The starting design was a 117-residue nanobody that sat against the strands of its target, an Ig-like domain-containing protein from Pseudomonadota. Every structure and binding outcome here was predicted from a model of the complex, and none was measured.

Target sequence: SPPATTPYTDSTAPLMPAAPVIVVNGDETLSISGGVGAAEPGSVISVTFPDGSVGTTAVGSDGSYGPVTSSTPQTTGIVSTVATDVQGNVSP

Starting nanobody: QVQLQESGGGLVQPGGSLRLSCAASGSDIRLALVGWYRQAPGKQREPVAISLIGSPDIYAEPVKGRFTISRDNAQNKVYLQMNSLKPEDTAVYYCWLIDPIRREKSWGQGTQVTVSS

In silico complex, binder last:
């Protein structure tokens, strides 16, 4: 976040999220999650689905997150995840 | 270049309601993290609400149950509905946007909300 409250705790960017668990649902939507310790608590995970759409979720106190489910069926492609500190840091 | 313009602030009595609006340009809010901060005189900015995509929105404890964040994707706007306002809600409210792909952060100029009798 900006200026009046710029977080000096962001002297290190949030850790890169561990590889997500990906589930293909019966309607071919995708659900993305991370287990305990998968991401930094208090951050937000942004998931980009193969069609380019985005879903987001908060990381729990135990480091787990999700599931984040696509709104439409997906085809073959890349799923990517990015963690953002709510104060503005984004994982590589 | 992302630009954000807040509107809808004003003077309101305790218990009243206001709806803040944030018009975004230069970024598609469907792909972004968007939210609101507020800053009271002499205090640090504090989070108010974060709009998530496909997951429940996040609210700061002092505003849970009273404030609702929402999006209008067609107009590329973000809203903050503020009900049951208290004098403690008096602050400048800022819309913000974070593009997680481009790793860019943007803020608006803010809109003043004053809650007083």
């Amino acid at each position: 976040s900006p200026p009046a409250t710029t977080p000096y705790t962001d002297s290190t960017a949030p850790l890169m999220p561990a590889a997500p668990v990906i589930v293909v649902n019966g309607d071919e939507t995708l659900s993305i999650s991370g287990g305990v310790g998968a991401a930094e608590p208090g951050s937000v995970i942004s998931v980009t689905f193969p069609d380019g759409s985005v879903g987001t979720t908060a990381v729990g106190s135990d480091g787990s997150y999700g599931p984040v489910t696509s709104s439409t069926p997906q085809t073959t492609g890349i799923v990517s995840t990015v963690a953002t500190d709510v104060q503005g840091n984004v994982s590589p | 270049q992302v630009q954000l313009q807040e509107s809808g602030g004003g003077l309101v009595q305790p218990g009243g309601s206001l709806r803040l609006s944030c018009a975004a340009s230069g970024s598609d809010i469907r792909l972004a993290l968007v939210g609101w901060y507020r800053q009271a005189p002499g205090k640090q900015r504090e989070p108010v609400a974060i709009s998530l995509i496909g997951s429940p929105d996040i609210y700061a404890e002092p505003v849970k149950g009273r404030f609702t964040i929402s999006r209008d994707n067609a107009q590329n706007k973000v809203y903050l509905q503020m009900n049951s306002l208290k004098p403690e809600d008096t602050a400048v409210y800022y819309c913000w946007l974070i593009d997680p792909i481009r790793r860019e952060k943007s803020w608006g100029q803010g809109t003043q909300v004053t809650v007083s009798s």

Numbering is sequential along each chain, with no antibody scheme applied. The nanobody's CDR2 lay along the target's V54 to T57 stretch, with I53 and S55 hydrogen bonding to target T56, L52 resting on V44 and T57, and I50 reaching V86. From CDR1, L31 touched target V54, while L33 covered V44, T56 and T84. From CDR3, I98 met target T84 and P100 met S46. This design was the first baseline, meaning the best so far. Swaps always refer to nanobody residues.

## Variant 1

With L31->K + L52->K + I98->Y, the modelled interface deteriorated sharply. The leucines had rested on target V54, V44 and T57, and I98 on T84, but the variant could not be placed reliably. Lysine may be costly to bury against these uncharged residues, although no swap was tested separately.

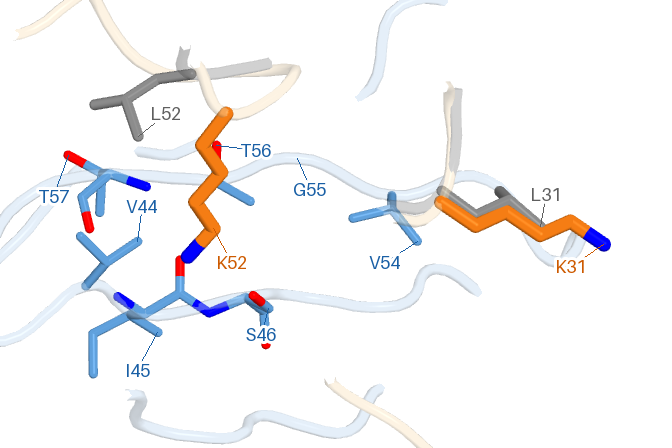
L52->K and L31->K are overlaid on the earlier pose near target V44, V54 and T57, with old side chains gray, new ones orange and target residues blue. Each close-up shows one of several predicted models, with close polar atoms joined by dashes; the description keeps to bonds found in a majority of the models.

## Variant 2

L33->F + L52->I + I98->G made the modelled interface deteriorate severely. L33 and L52 had shared target V44, and L33 and I98 had shared T84, so these swaps reshaped one connected patch. Adding a ring, moving a branch and removing a side chain may have spoiled its fit, but no dependable pose emerged to show which mattered.

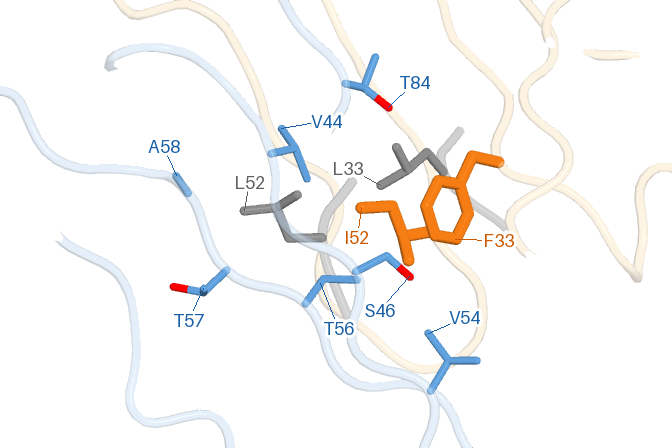
L33->F and L52->I are shown with target V44, T56, T57 and T84.

## Variant 3

The single swap I53->F caused a large deterioration in the modelled interface. Isoleucine had lain against target V54 and G55 while its backbone hydrogen bonded to T56. Phenylalanine left the binding position uncertain, perhaps because its ring could not fit where the two backbones came so close.

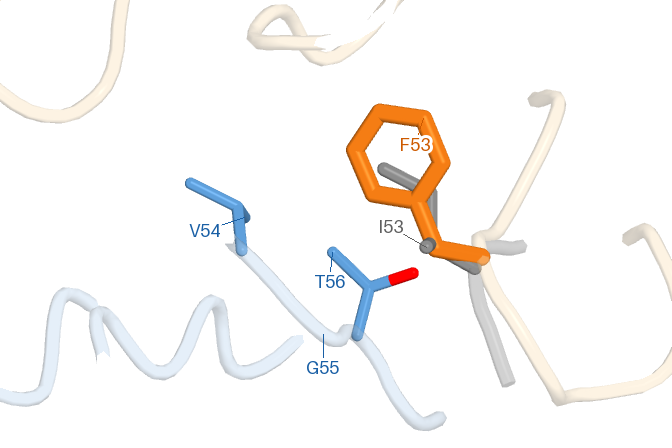
I53->F is shown beside target V54, G55 and T56.

## Variant 4

After I53->M + I58->G + R103->I, the modelled interface deteriorated badly. I58 had only grazed target V44 and A58, and R103 had no lasting contact. That made the loss of I53 from the target's V54 to T56 stretch the natural suspect, though glycine could also have loosened CDR2. The new placement was too uncertain to tell.

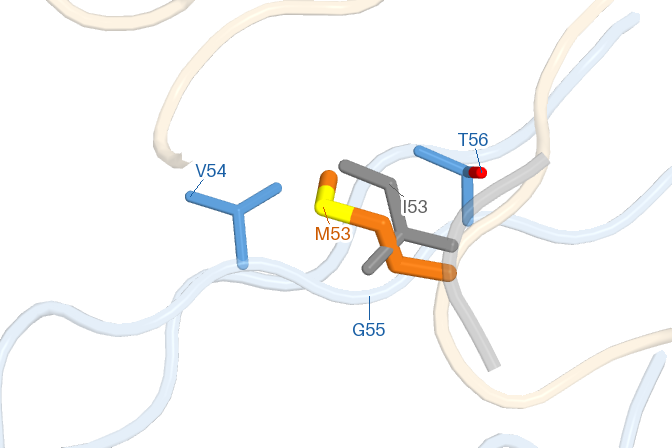
I53->M is drawn with target V54, G55 and T56.

## Variant 5

The modelled interface deteriorated steeply under R30->K + I53->L + R103->L. R30 had merely brushed target V54, so I53 was again the only close contact changed, and no trustworthy pose resulted. Leucine matches isoleucine in size but branches farther from the backbone. Shape might therefore matter here, although the other swaps clouded that inference.

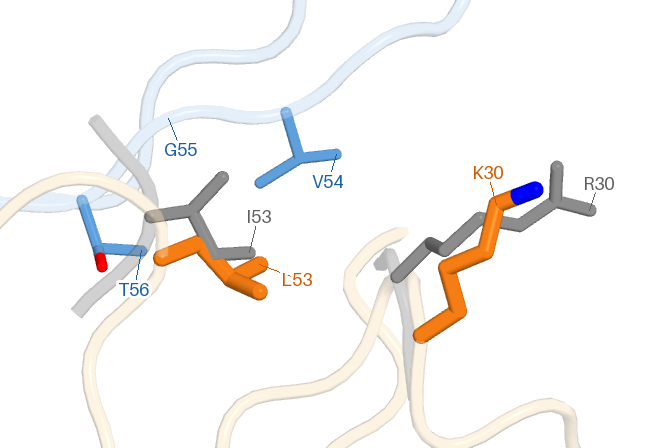
I53->L and R30->K appear alongside target V54, G55 and T56.

## Variant 6

I53->W + I98->N + K105->R produced a major deterioration of the modelled interface, and the nanobody found no settled position. Tryptophan brought a large ring to the spot beside target G55, while asparagine replaced a nonpolar contact on T84 with an amide. Either could have hurt. K105 had only skimmed target Q87.

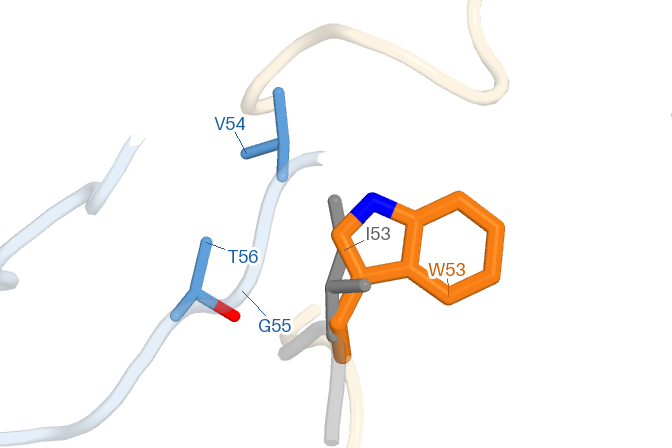
I53->W is shown next to target V54, G55 and T56.

## Variant 7

For L31->W + I53->Y + P100->L, the modelled interface deteriorated greatly. L31 and I53 had both leaned on target V54, where two aromatic replacements may have crowded each other. Losing P100, which had touched target S46, also removed a restraint on CDR3. Without a credible pose, these explanations stayed tentative.

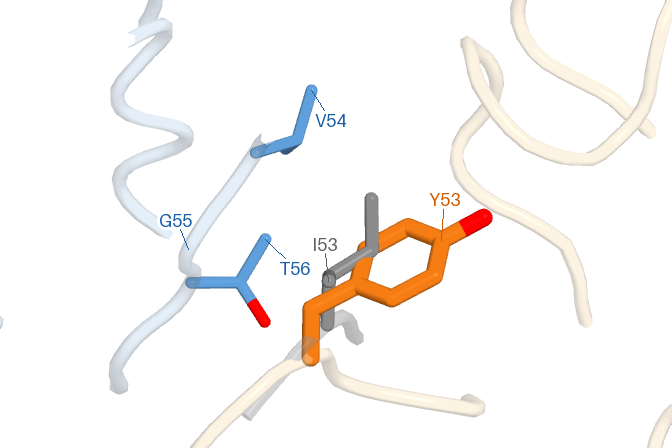
I53->Y is drawn against target V54, G55 and T56.

## Variant 8

Combining I53->R + S55->T + R103->Y made the modelled interface deteriorate heavily. Both CDR2 residues that had hydrogen bonded to target T56 changed, along with the noncontacting R103, and the placement became unreliable. A long, charged arginine seemed a poor match for target V54 and G55, but the group result could not judge each swap.

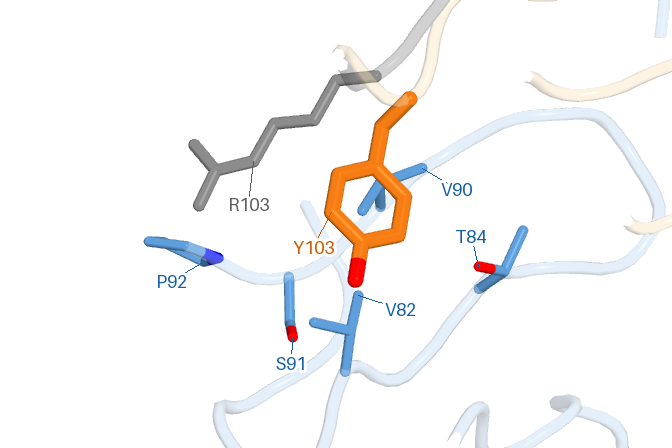
R103->Y is overlaid on the earlier pose with target V82, T84, V90, S91 and P92.

## Variant 9

With I53->T + S55->M + P100->V, the modelled interface again deteriorated by a wide margin. Threonine offered less nonpolar surface to target V54, methionine had no hydroxyl for the T56 backbone, and valine replaced the rigid proline beside S46. Any of these might have contributed, and no clear binding arrangement emerged.

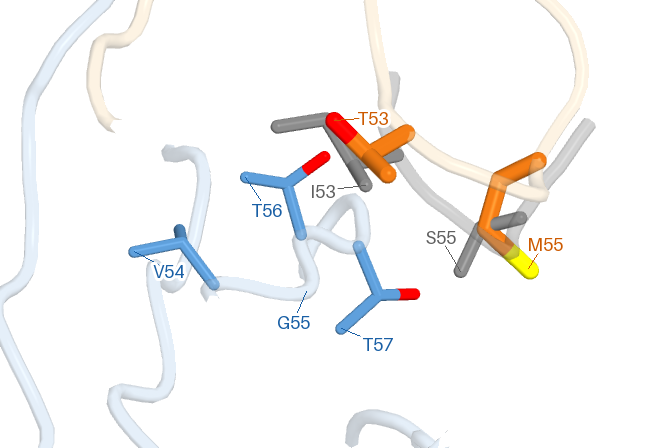
I53->T and S55->M are shown with target V54 through T57.

## Variant 10

I53->V alone made the modelled interface deteriorate, though less severely than the earlier swaps had. Valine kept the contact with target G55 and the backbone hydrogen bonds to T56, but lost V54. The pose shifted, bringing nanobody I58 onto target A58 and I98 onto G88, without making up the loss. Valine is one carbon shorter than isoleucine, which suggested that this carbon supplied useful reach.

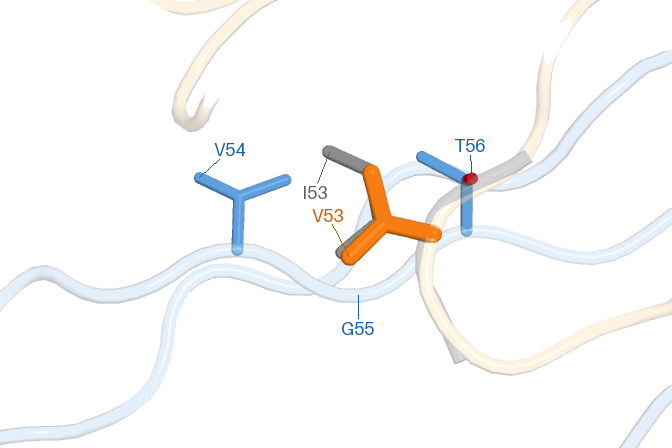
I53->V appears beside target V54, G55 and T56.

## Variant 11

On its own, S55->I led to a severe deterioration of the modelled interface. Serine had hydrogen bonded to the target's T56 backbone and touched T57, whereas the isoleucine variant had no dependable pose. Isoleucine is bulkier and cannot make a side-chain hydrogen bond, so this position probably needed a hydroxyl, a small size, or both.

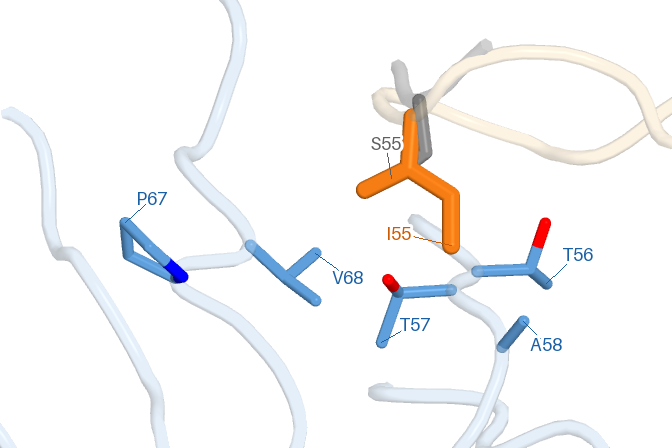
S55->I is overlaid on the earlier pose near target T56, T57 and P67.

## Variant 12

The modelled interface deteriorated drastically with L33->T + I53->Y + P100->W. The swaps shortened the residue covering target V44, T56 and T84, and put large rings where the nanobody had met G55 and S46. A gap in one place and crowding in others was plausible, but the model could not position the variant with any certainty.

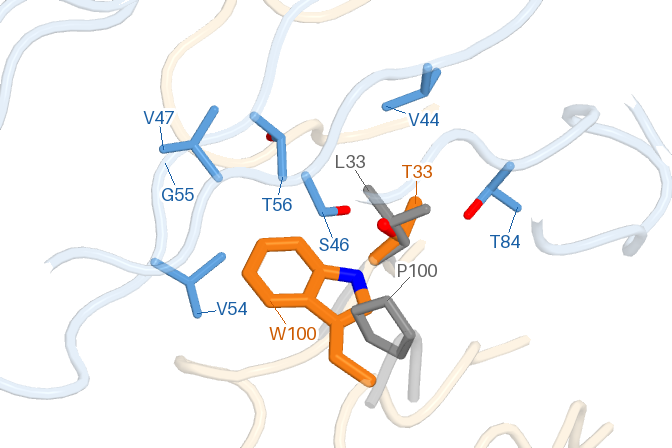
P100->W and L33->T are overlaid on the earlier pose with target V44, S46, T56 and T84.

## Variant 13

Tested by itself, I53->Y made the modelled interface deteriorate sharply. As with phenylalanine, the close fit along target V54 to T56 gave way to an uncertain placement, again suggesting too little room for a ring. Since this swap was so damaging alone, variants 7 and 12 said little about their other swaps.

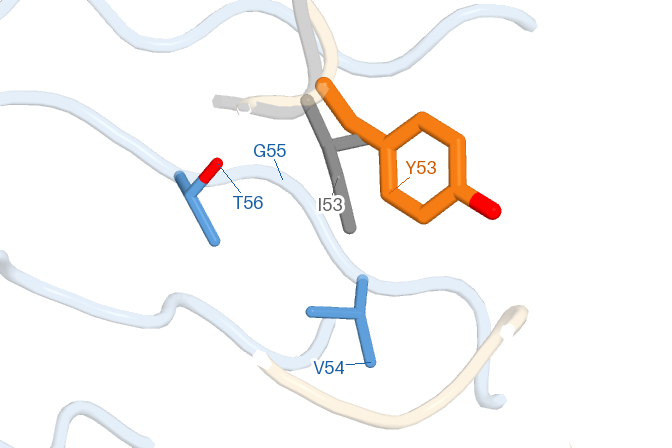
I53->Y is shown with target V54, G55 and T56.

## Variant 14

With just I53->T, the modelled interface deteriorated, though less than with an aromatic residue there. No reliable pose showed whether the contacts with target V54 to T56 survived. Threonine and valine both branch at the beta carbon like isoleucine, a shape that favors an extended backbone and may explain their milder losses. The original design was still the baseline.

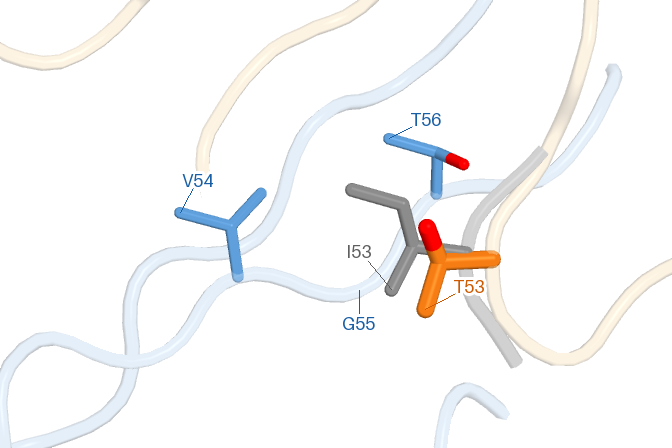
I53->T is drawn near target V54, G55 and T56.

## Variant 15

With S55->T alone, the modelled interface improved, and this variant became the baseline. Threonine kept the hydrogen bond to the target's T56 backbone and the contact with T57, while the pose shifted. Its partners were unchanged, so the contacts did not explain the gain. The added methyl may have steadied the local fit while retaining the hydroxyl that isoleucine lacked. The loss in variant 8 thus probably came from its other swaps.

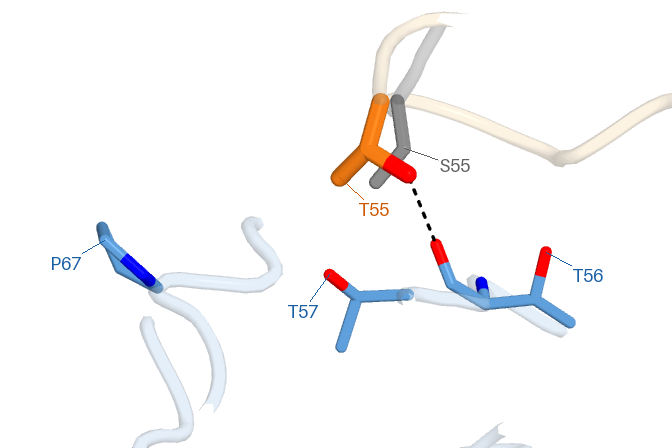
S55->T is shown with target T56, T57 and P67.

## Variant 16

I98->F + R102->G + K105->G, added to the baseline carrying T55, improved the modelled interface, and all three swaps were kept. F98 retained target T84 and also reached V82, plausibly because its ring spanned more of that strand. Position 102 had no persistent contact before or after, and G105 gave up the contact that K105 had made with target Y8 in the baseline.

The pose shifted too. Nanobody L31 gained target S53, and framework Y37 formed hydrogen bonds to target N89 and the V86 backbone. The glycines may have let CDR3 settle differently, so phenylalanine could not take sole credit.

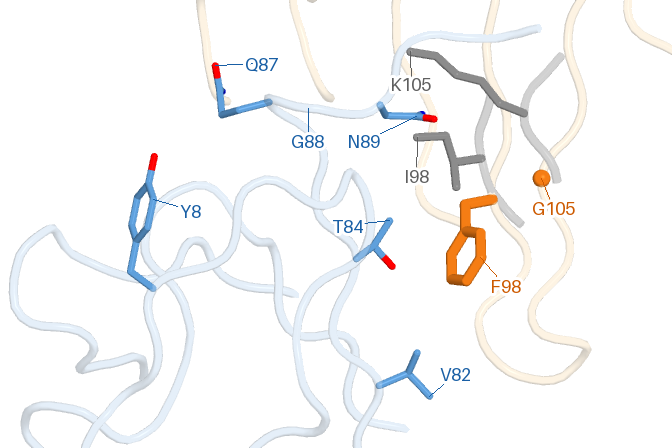
I98->F and K105->G are shown with target Y8, V82, T84 and N89.

## The final design and what the target favors

Variant 16 was the best overall, carrying S55->T + I98->F + R102->G + K105->G. Its modelled interface was greatly improved over the start, although the predicted complex was only moderately certain.

Final nanobody: QVQLQESGGGLVQPGGSLRLSCAASGSDIRLALVGWYRQAPGKQREPVAISLIGTPDIYAEPVKGRFTISRDNAQNKVYLQMNSLKPEDTAVYYCWLFDPIGREGSWGQGTQVTVSS

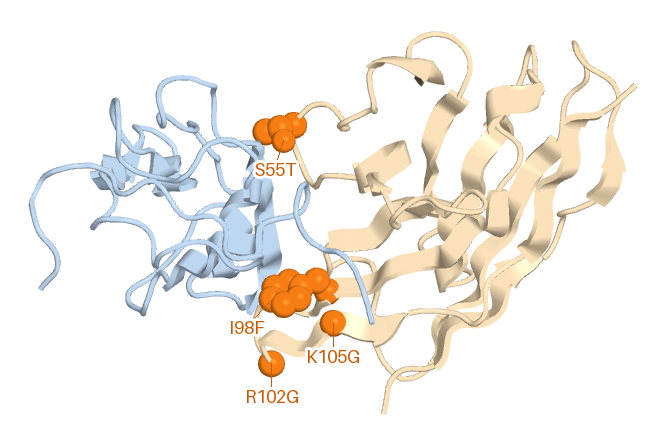
The final complex is shown with the target pale blue, the nanobody pale orange and the side chains changed from the start as orange spheres.

The predictions favored a close fit between CDR2 and the target's V54 to T57 stretch. At nanobody position 53 that meant isoleucine, with its backbone bonded to target T56. Single swaps to shorter residues did worse, and those to aromatic rings far worse. Position 55 favored a small side chain with a hydroxyl for the T56 backbone, with threonine ahead of serine.

Around this core, the best model kept nonpolar side chains on the target's valines and threonines: L31 on V54, L33 and L52 on V44 and T56, I50 and W96 on V86, and F98 on V82 and T84. P100 and I101 met target S46 and T48. Framework residues Y37, R45, P47 and W107 engaged the target's V86 to P92 loop. These positions were either untouched or changed only in groups, so their preferences were less certain.

The predictions argued most clearly against rings or shorter side chains at position 53 and a larger nonpolar residue at 55. More tentatively, they disfavored placing charge on this uncharged surface or reshaping several of its contacts at once.